Student: The target is a VOC domain-containing protein from Lentisphaera: MYERNYGIIISVDDLDRAREFYRDTLLLGAPVVDSNHWVEFQLSNGLVLGVRQQPNASAQKGCNTMWVYYSVNYSDIREQLLDAGFAPLKIAAPPVGLKAEIFSDPEGNRFTLAQKPQ

The starting minibinder is: SENYSEEEREQMRAFVKWLVDIAFDYWKENGISSSDFAEGIRNLKIIFKAIVGDKEADEYLQAKIDEYQ

The two are predicted to dock like this:
């Protein structure tokens, strides 16, 4: 089974760079599946994030990848992203009482970093 | 498992609606093919189930889909 029922798949041109971003900058930790063509991360909210190398795809990159990193460690992850040079996108503010910001990975794939209740 | 208060559930519904608005604003601004749109909708539905997964959120998403098309 190549894809999981509850997984979100991101297609990237440079899998090595993407692996490093998600593992080390976004602090997802070691992938649960790791190959030269496919990497899987277990997200804290029960989702699986799949990252596949697809550099020859003519499909619109990043236009449909709207996943959420819902974490109790929002502040630490945000600091790591800022320290690595990734700034949140300047878009509509999240609902009152929520800490949520939208970032892009190195290839323009958007995701939302949001504070999970502790 | 997760035992959220009704107030927390309302915040989660507002969060999901905000995510929907962001996605559709992005697609309206940049354009999207039919196949990528279907994949984007699939991803939003996966996210809804993971966060709140209720009728009000599902109805909001469906209304935005109908409006877009």

Where do they meet?

Tutor: Binder helix 1 lies on a largely nonpolar target patch including Val68, Pro95, Ile102 and Thr112. Helix 2 reaches target Ile8, Leu47 and Trp67, and both helices meet the target loop around Cys63. All structures and effects on binding here are computed guesses, not measurements. Each design mutates the reference, our best binder so far.

Student: Would leucine in place of Trp27, threonine in place of Ser33 and histidine in place of Glu39 tighten or loosen the grip?

Tutor: Neither, likely, so the reference stays. Leucine cannot replace tryptophan's hydrogen bond to the target Cys63 backbone, but packs against that residue. Thr33 and His39 contribute little contact. The binder shifts, gaining a contact with target Met66, which may compensate.

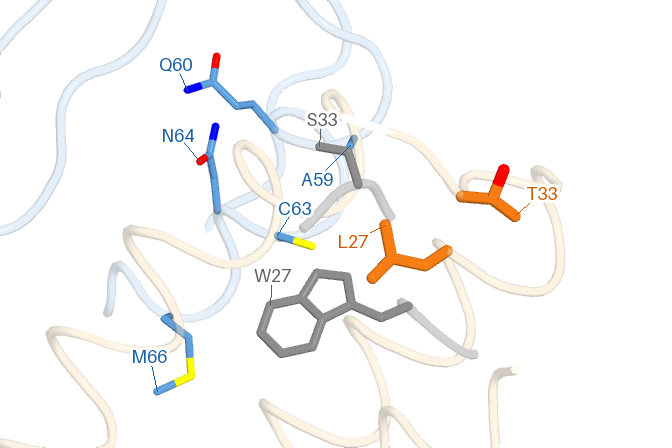
Leu27 and Thr33 near target Gln60 and Cys63, with old side chains gray, new ones orange and target residues blue. These views use one predicted model apiece and draw its polar contacts as dashes; the discussion ignores those that don't recur across predictions.

Student: How do you rate leucine in place of Trp18, with tyrosine in place of both Asn43 and Leu44?

Tutor: It hurts badly in the prediction, leaving no reliable pose. Trp18 spreads over target Pro94, Pro95 and Ile102 and hydrogen-bonds to the backbone of Ala92 and Ala93. Leucine is smaller and lacks that donor. Asn43's bond to target Asn64 is also at stake, so blame is uncertain.

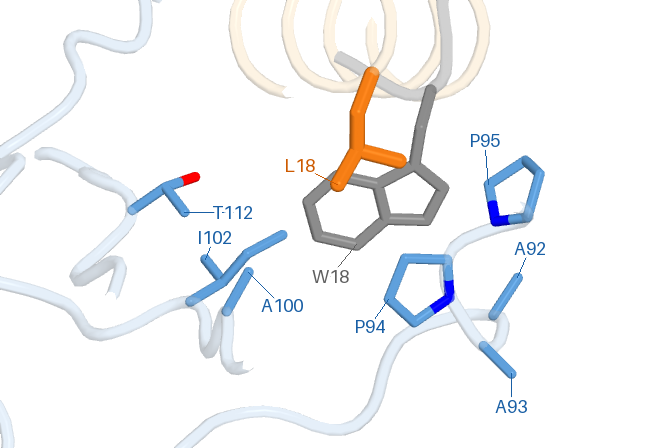
Leucine in place of Trp18, near target Ala93, Pro95 and Ile102.

Student: Should I expect phenylalanine in place of Ile22 and histidine in place of Gly40 to boost binding?

Tutor: No, expect a steep decline, with no dependable pose. Ile22 nestles against target Ile91 and Ile102, while Gly40 grazes target Asn64. Either ring could crowd its site.

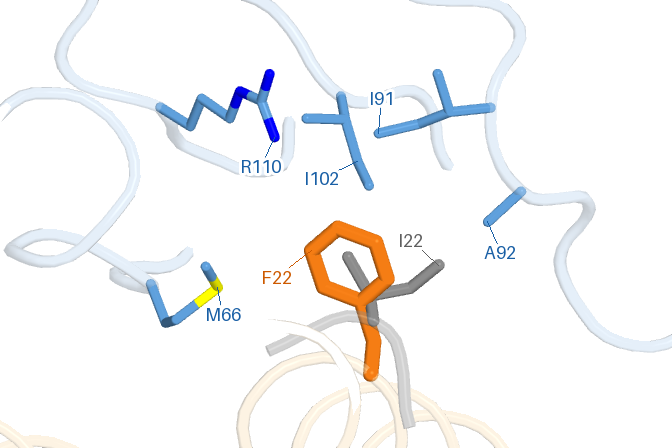
Phenylalanine in place of Ile22, near target Ile91 and Ile102.

Student: Would arginine in place of Ile32 and aspartate in place of Ala50 tighten or loosen the grip?

Tutor: Loosen it greatly, by prediction, and the placement becomes uncertain. The original residues rest on target Cys63 and Leu47 respectively. Charges probably suit these nonpolar contacts poorly.

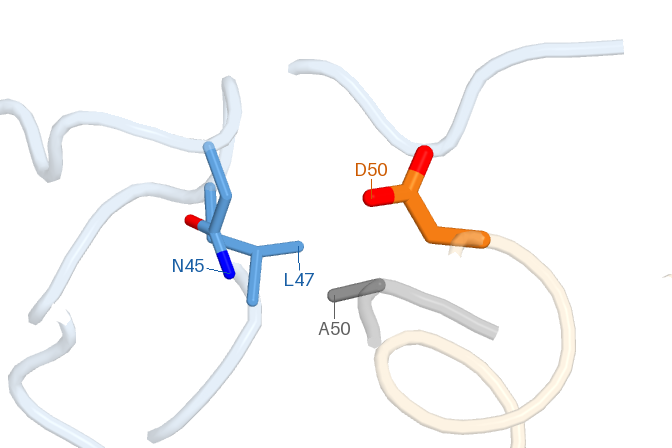
Aspartate in place of Ala50, near target Asn45 and Leu47.

Student: Rate tyrosine in place of Gln11, lysine in place of Ile22 and isoleucine in place of Glu39.

Tutor: They are predicted to hurt severely, with no credible pose. Gln11 only brushes target Leu98, and Glu39 leans on target Asn64. I suspect Lys22, which brings a charge to the target's two isoleucines.

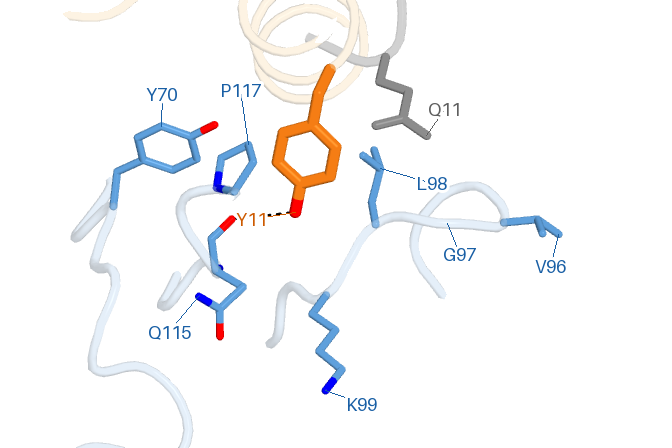
Tyrosine in place of Gln11, near target Gly97 and Leu98.

Student: Should I expect a boost from histidine in place of Asp36, aspartate in place of Gly40 and leucine in place of Ile46?

Tutor: No, expect a large decline, again without a trustworthy pose. Leucine seems a mild substitute against target Tyr6. Removing Asp36, which hydrogen-bonds to target Asn64, or enlarging nearby Gly40 may matter more.

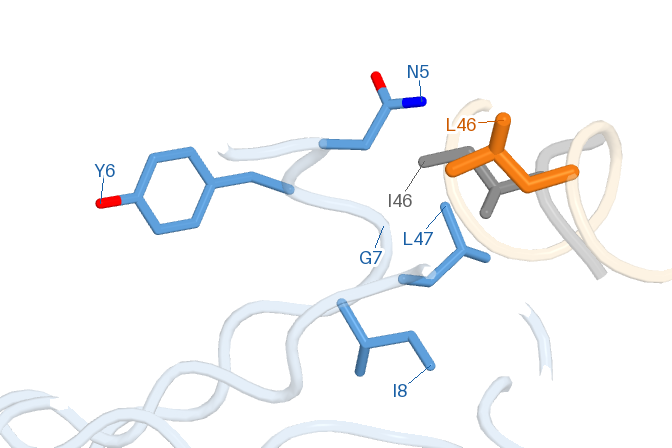
Leucine in place of Ile46, near target Tyr6 and Ile8.

Student: Would glutamate in place of Asp36, leucine in place of Glu39 and lysine in place of Ile47 tighten or loosen things?

Tutor: Loosen them, in the prediction. Positions 36 and 39 lose their hold on target Asn64. Lys47 keeps target Val68 but gives up Ile8 and Trp67, perhaps because its charge suits that patch poorly. The binder shifts, and Trp27 and Asn43 lose hydrogen bonds.

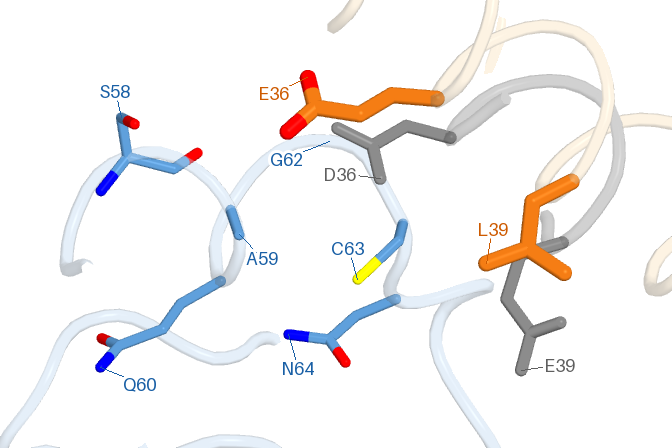
Glu36 and Leu39 near target Cys63 and Asn64.

Student: Rate leucine in place of Asp36, valine in place of Ile46 and proline in place of Ile47.

Tutor: The modelled effect is harmful. Leu36 packs against target Gln60 and Asn64, and Val46 trades target Tyr6 for Gly7. Pro47 loses all steady target contact, and Ala50 leaves target Leu47. Proline may distort helix 2.

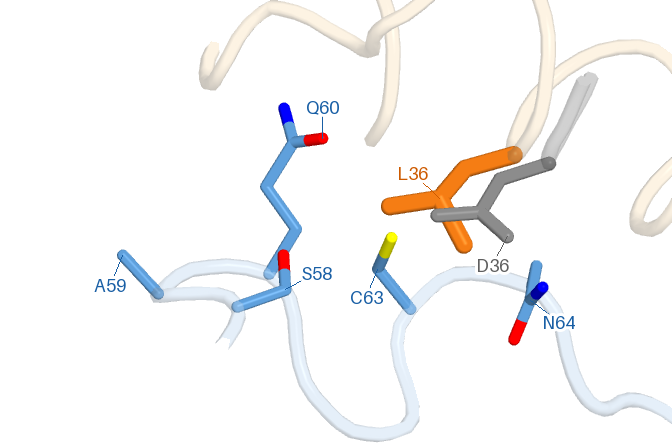
Leucine in place of Asp36, near target Gln60 and Asn64.

Student: Should I expect leucine in place of Phe15 and valine in place of Leu19 to boost binding?

Tutor: Yes, a boost is likely, and this becomes the reference. Leu15 keeps target Ala114 but drops Val68, Ala100 and Thr112. Val19 keeps target Thr112 and swaps Val68 for Met66. Binder Tyr4 and Gln11 now reach target Tyr70, so smaller side chains may let helix 1 settle better.

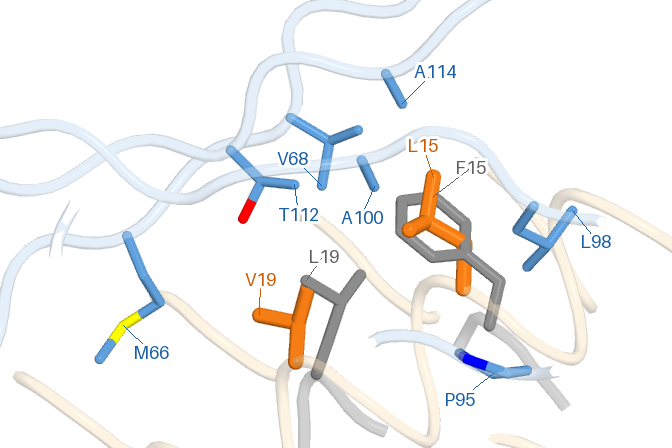
Leu15 and Val19 near target Met66, Thr112 and Ala114.

Student: Would glutamate in place of Ile22, alanine in place of Asp36 and serine in place of Asn43 tighten or loosen the grip?

Tutor: Loosen it, predictions suggest. Glu22 still touches target Ile91 and Ile102, probably at the cost of partly burying its charge. The shorter Ala36 and Ser43 lose hydrogen bonds to the target loop at Ser58 and Asn64.

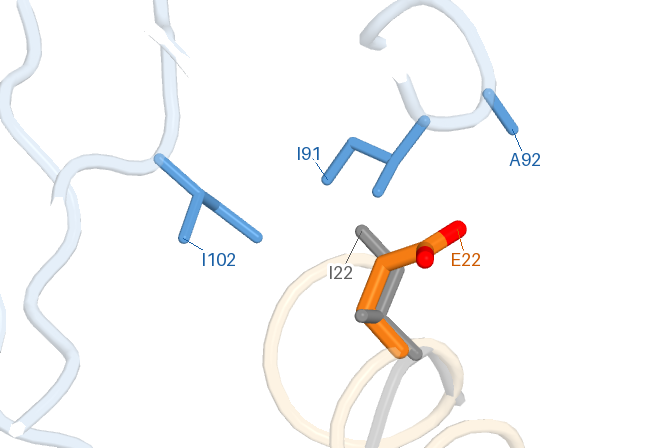
Glutamate in place of Ile22, near target Ile91 and Ile102.

Student: Rate tryptophan in place of Tyr4, isoleucine in place of Glu8 and leucine in place of Ala23.

Tutor: They hurt, as modelled. Positions 4 and 8 go from packing on target Tyr70 and Pro117 to skimming them, and Leu23 only grazes target Met66. Trp18 and Ile22 also leave target Ile91. Extra hydrophobicity apparently buys no better fit.

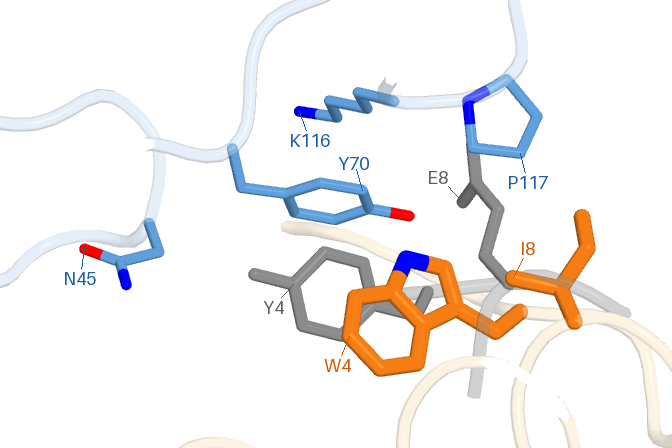
Trp4 and Ile8 near target Tyr70 and Pro117.

Student: Should I expect a boost from threonine in place of Glu8, isoleucine in place of Tyr26 and valine in place of Ile32?

Tutor: No, expect a decline. Thr8 retains target Pro117, but Ile26 loses tyrosine's hydrogen bond to target Gln60, and both Ile26 and Val32 let go of target Cys63. They may be too short to reach that loop.

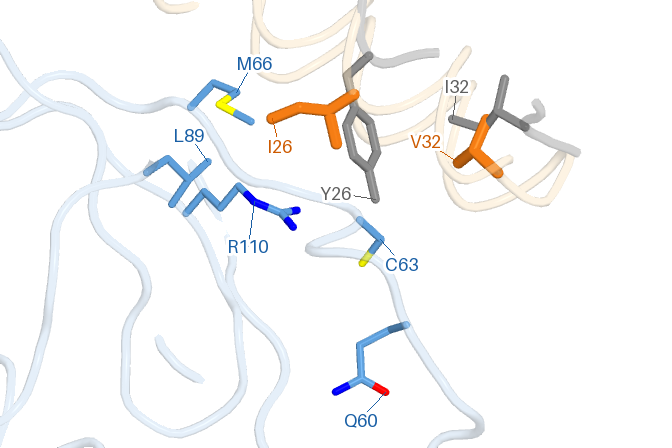
Ile26 and Val32 near target Gln60, Cys63 and Arg110.

Student: Would glutamine in place of Met12, arginine in place of Tyr26 and leucine in place of Ile32 tighten or loosen the grip?

Tutor: Tighten it greatly, by prediction, giving a new reference. Gln12 hydrogen-bonds to target Tyr70, where methionine only packed. Arg26 trades the bond to target Gln60 for one to the Gly62 backbone, despite the like charge of target Arg110 nearby. Leu32 keeps target Cys63 and adds Asn64. Any of these could contribute.

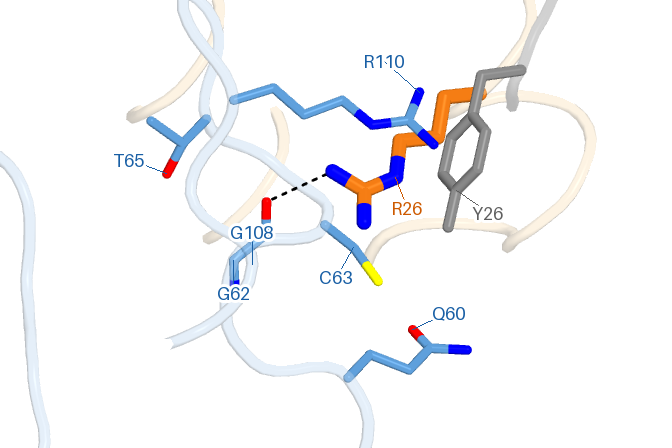
Arginine in place of Tyr26, near target Gly62, Cys63 and Arg110.

Student: Rate alanine in place of Val20, leucine in place of Asp36 and serine in place of Ile47.

Tutor: They are predicted to help, and all carry forward into the reference. Position 20 has no lasting target contact either way. Leu36 keeps the backbone bond to target Asn64 and adds Gln60. Ser47 gives up target Ile8 but keeps Trp67 and Val68, hydrogen-bonding to the latter's backbone. A small polar residue may suit this strand. Leu36 fares worse alongside Val46 and Pro47, so context seems important.

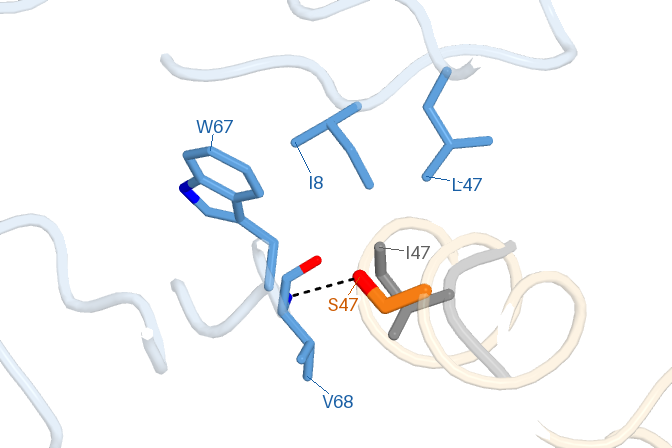
Serine in place of Ile47, near target Trp67 and Val68.

Student: Should I expect a boost from threonine in place of Asn30, serine in place of Gly31 and glutamate in place of Ser47?

Tutor: No, expect a decline. Positions 30 and 31 keep their backbone bonds to target Gln60, and Glu47 keeps serine's contacts while adding target Ile8. Its charge may be costly there, and Trp27 and Arg42 each lose a hydrogen bond.

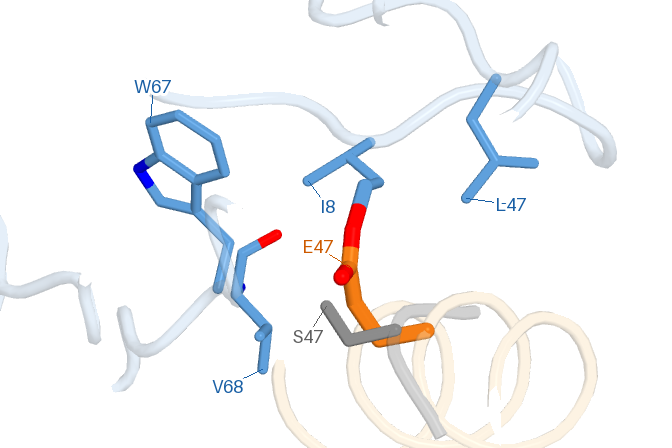
Glutamate in place of Ser47, near target Ile8, Trp67 and Val68.

Student: Would lysine in place of Arg26, phenylalanine in place of Leu36 and arginine in place of Glu39 tighten or loosen the grip?

Tutor: Loosen it, most likely. Lys26 stays near target Arg110 without arginine's bond to target Gly62. Phe36 loses target Gln60 and the bond to Asn64. Arg39 turns a salt bridge with target Arg52 into probable repulsion.

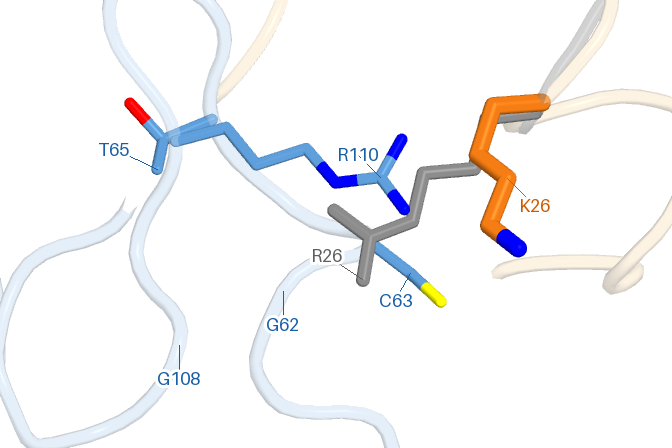
Lysine in place of Arg26, near target Gly62 and Arg110.

Student: Rate valine in place of Ala14, alanine in place of Val19 and phenylalanine in place of Gly40.

Tutor: They hurt heavily in the prediction. Val14 adds target Leu98, and Phe40 presses on target Asn64 and Met66. Ala19, however, scarcely reaches target Met66, Val68 and Thr112, where valine packs. A gap there, or crowding at 40, could explain it.

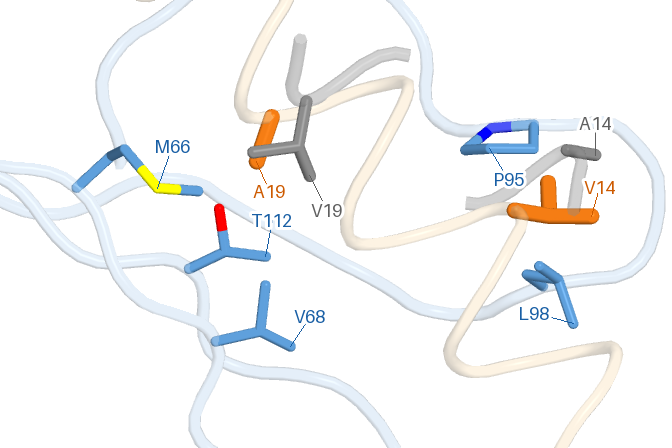
Ala19 and Val14 near target Met66, Val68, Pro95 and Thr112.

Student: Should I expect a boost from methionine in place of Leu15, with valine in place of both Leu44 and Ile46?

Tutor: No, expect little change, so the reference stays. Met15 keeps target Tyr70 and Ala114 and adds Leu98. Val44 still meets target Met66, and Val46 retains target Tyr6, Gly7, Ile8 and Leu47. These sites seem to tolerate similar nonpolar residues.

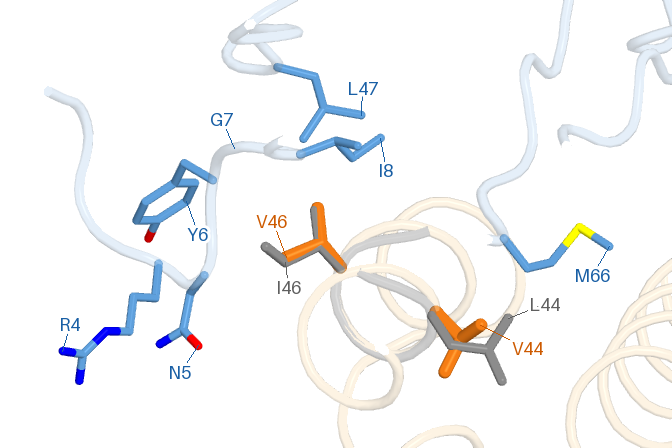
Val46 and Val44 near target Tyr6, Ile8, Leu47 and Met66.

Student: Which design is best overall?

Tutor: The one with Gln12, Leu15, Val19, Ala20, Arg26, Leu32, Leu36 and Ser47, predicted to bind far better than the start: SENYSEEEREQQRALVKWVADIAFDRWKENGLSSSLFAEGIRNLKISFKAIVGDKEADEYLQAKIDEYQ

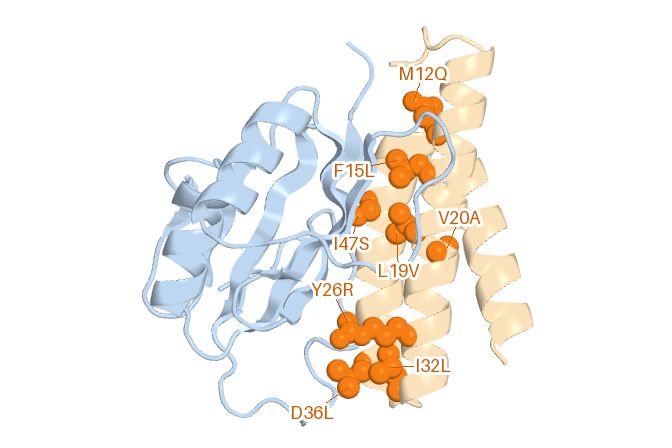
The final complex, with the target pale blue, the binder pale orange and mutated side chains as orange spheres.

Student: What does this target want from a binder?

Tutor: The predictions favor a nonpolar face on helix 1: Trp18 over the target's proline loop, Ile22 against target Ile91 and Ile102, and medium side chains at 15 and 19. Around it, they favor hydrogen bonds from Gln12 to target Tyr70 and from Arg26, Trp27 and Ser47 to target backbone. Leucines at 32 and 36 cover target Gln60 and Asn64, while Glu39 complements target Arg52.

They disfavor charge at 22, 47 or 50, proline at 47, positive charge at 39, alanine at 19 and enlarging Gly40. Since the mutations come in groups, each individual preference remains an inference.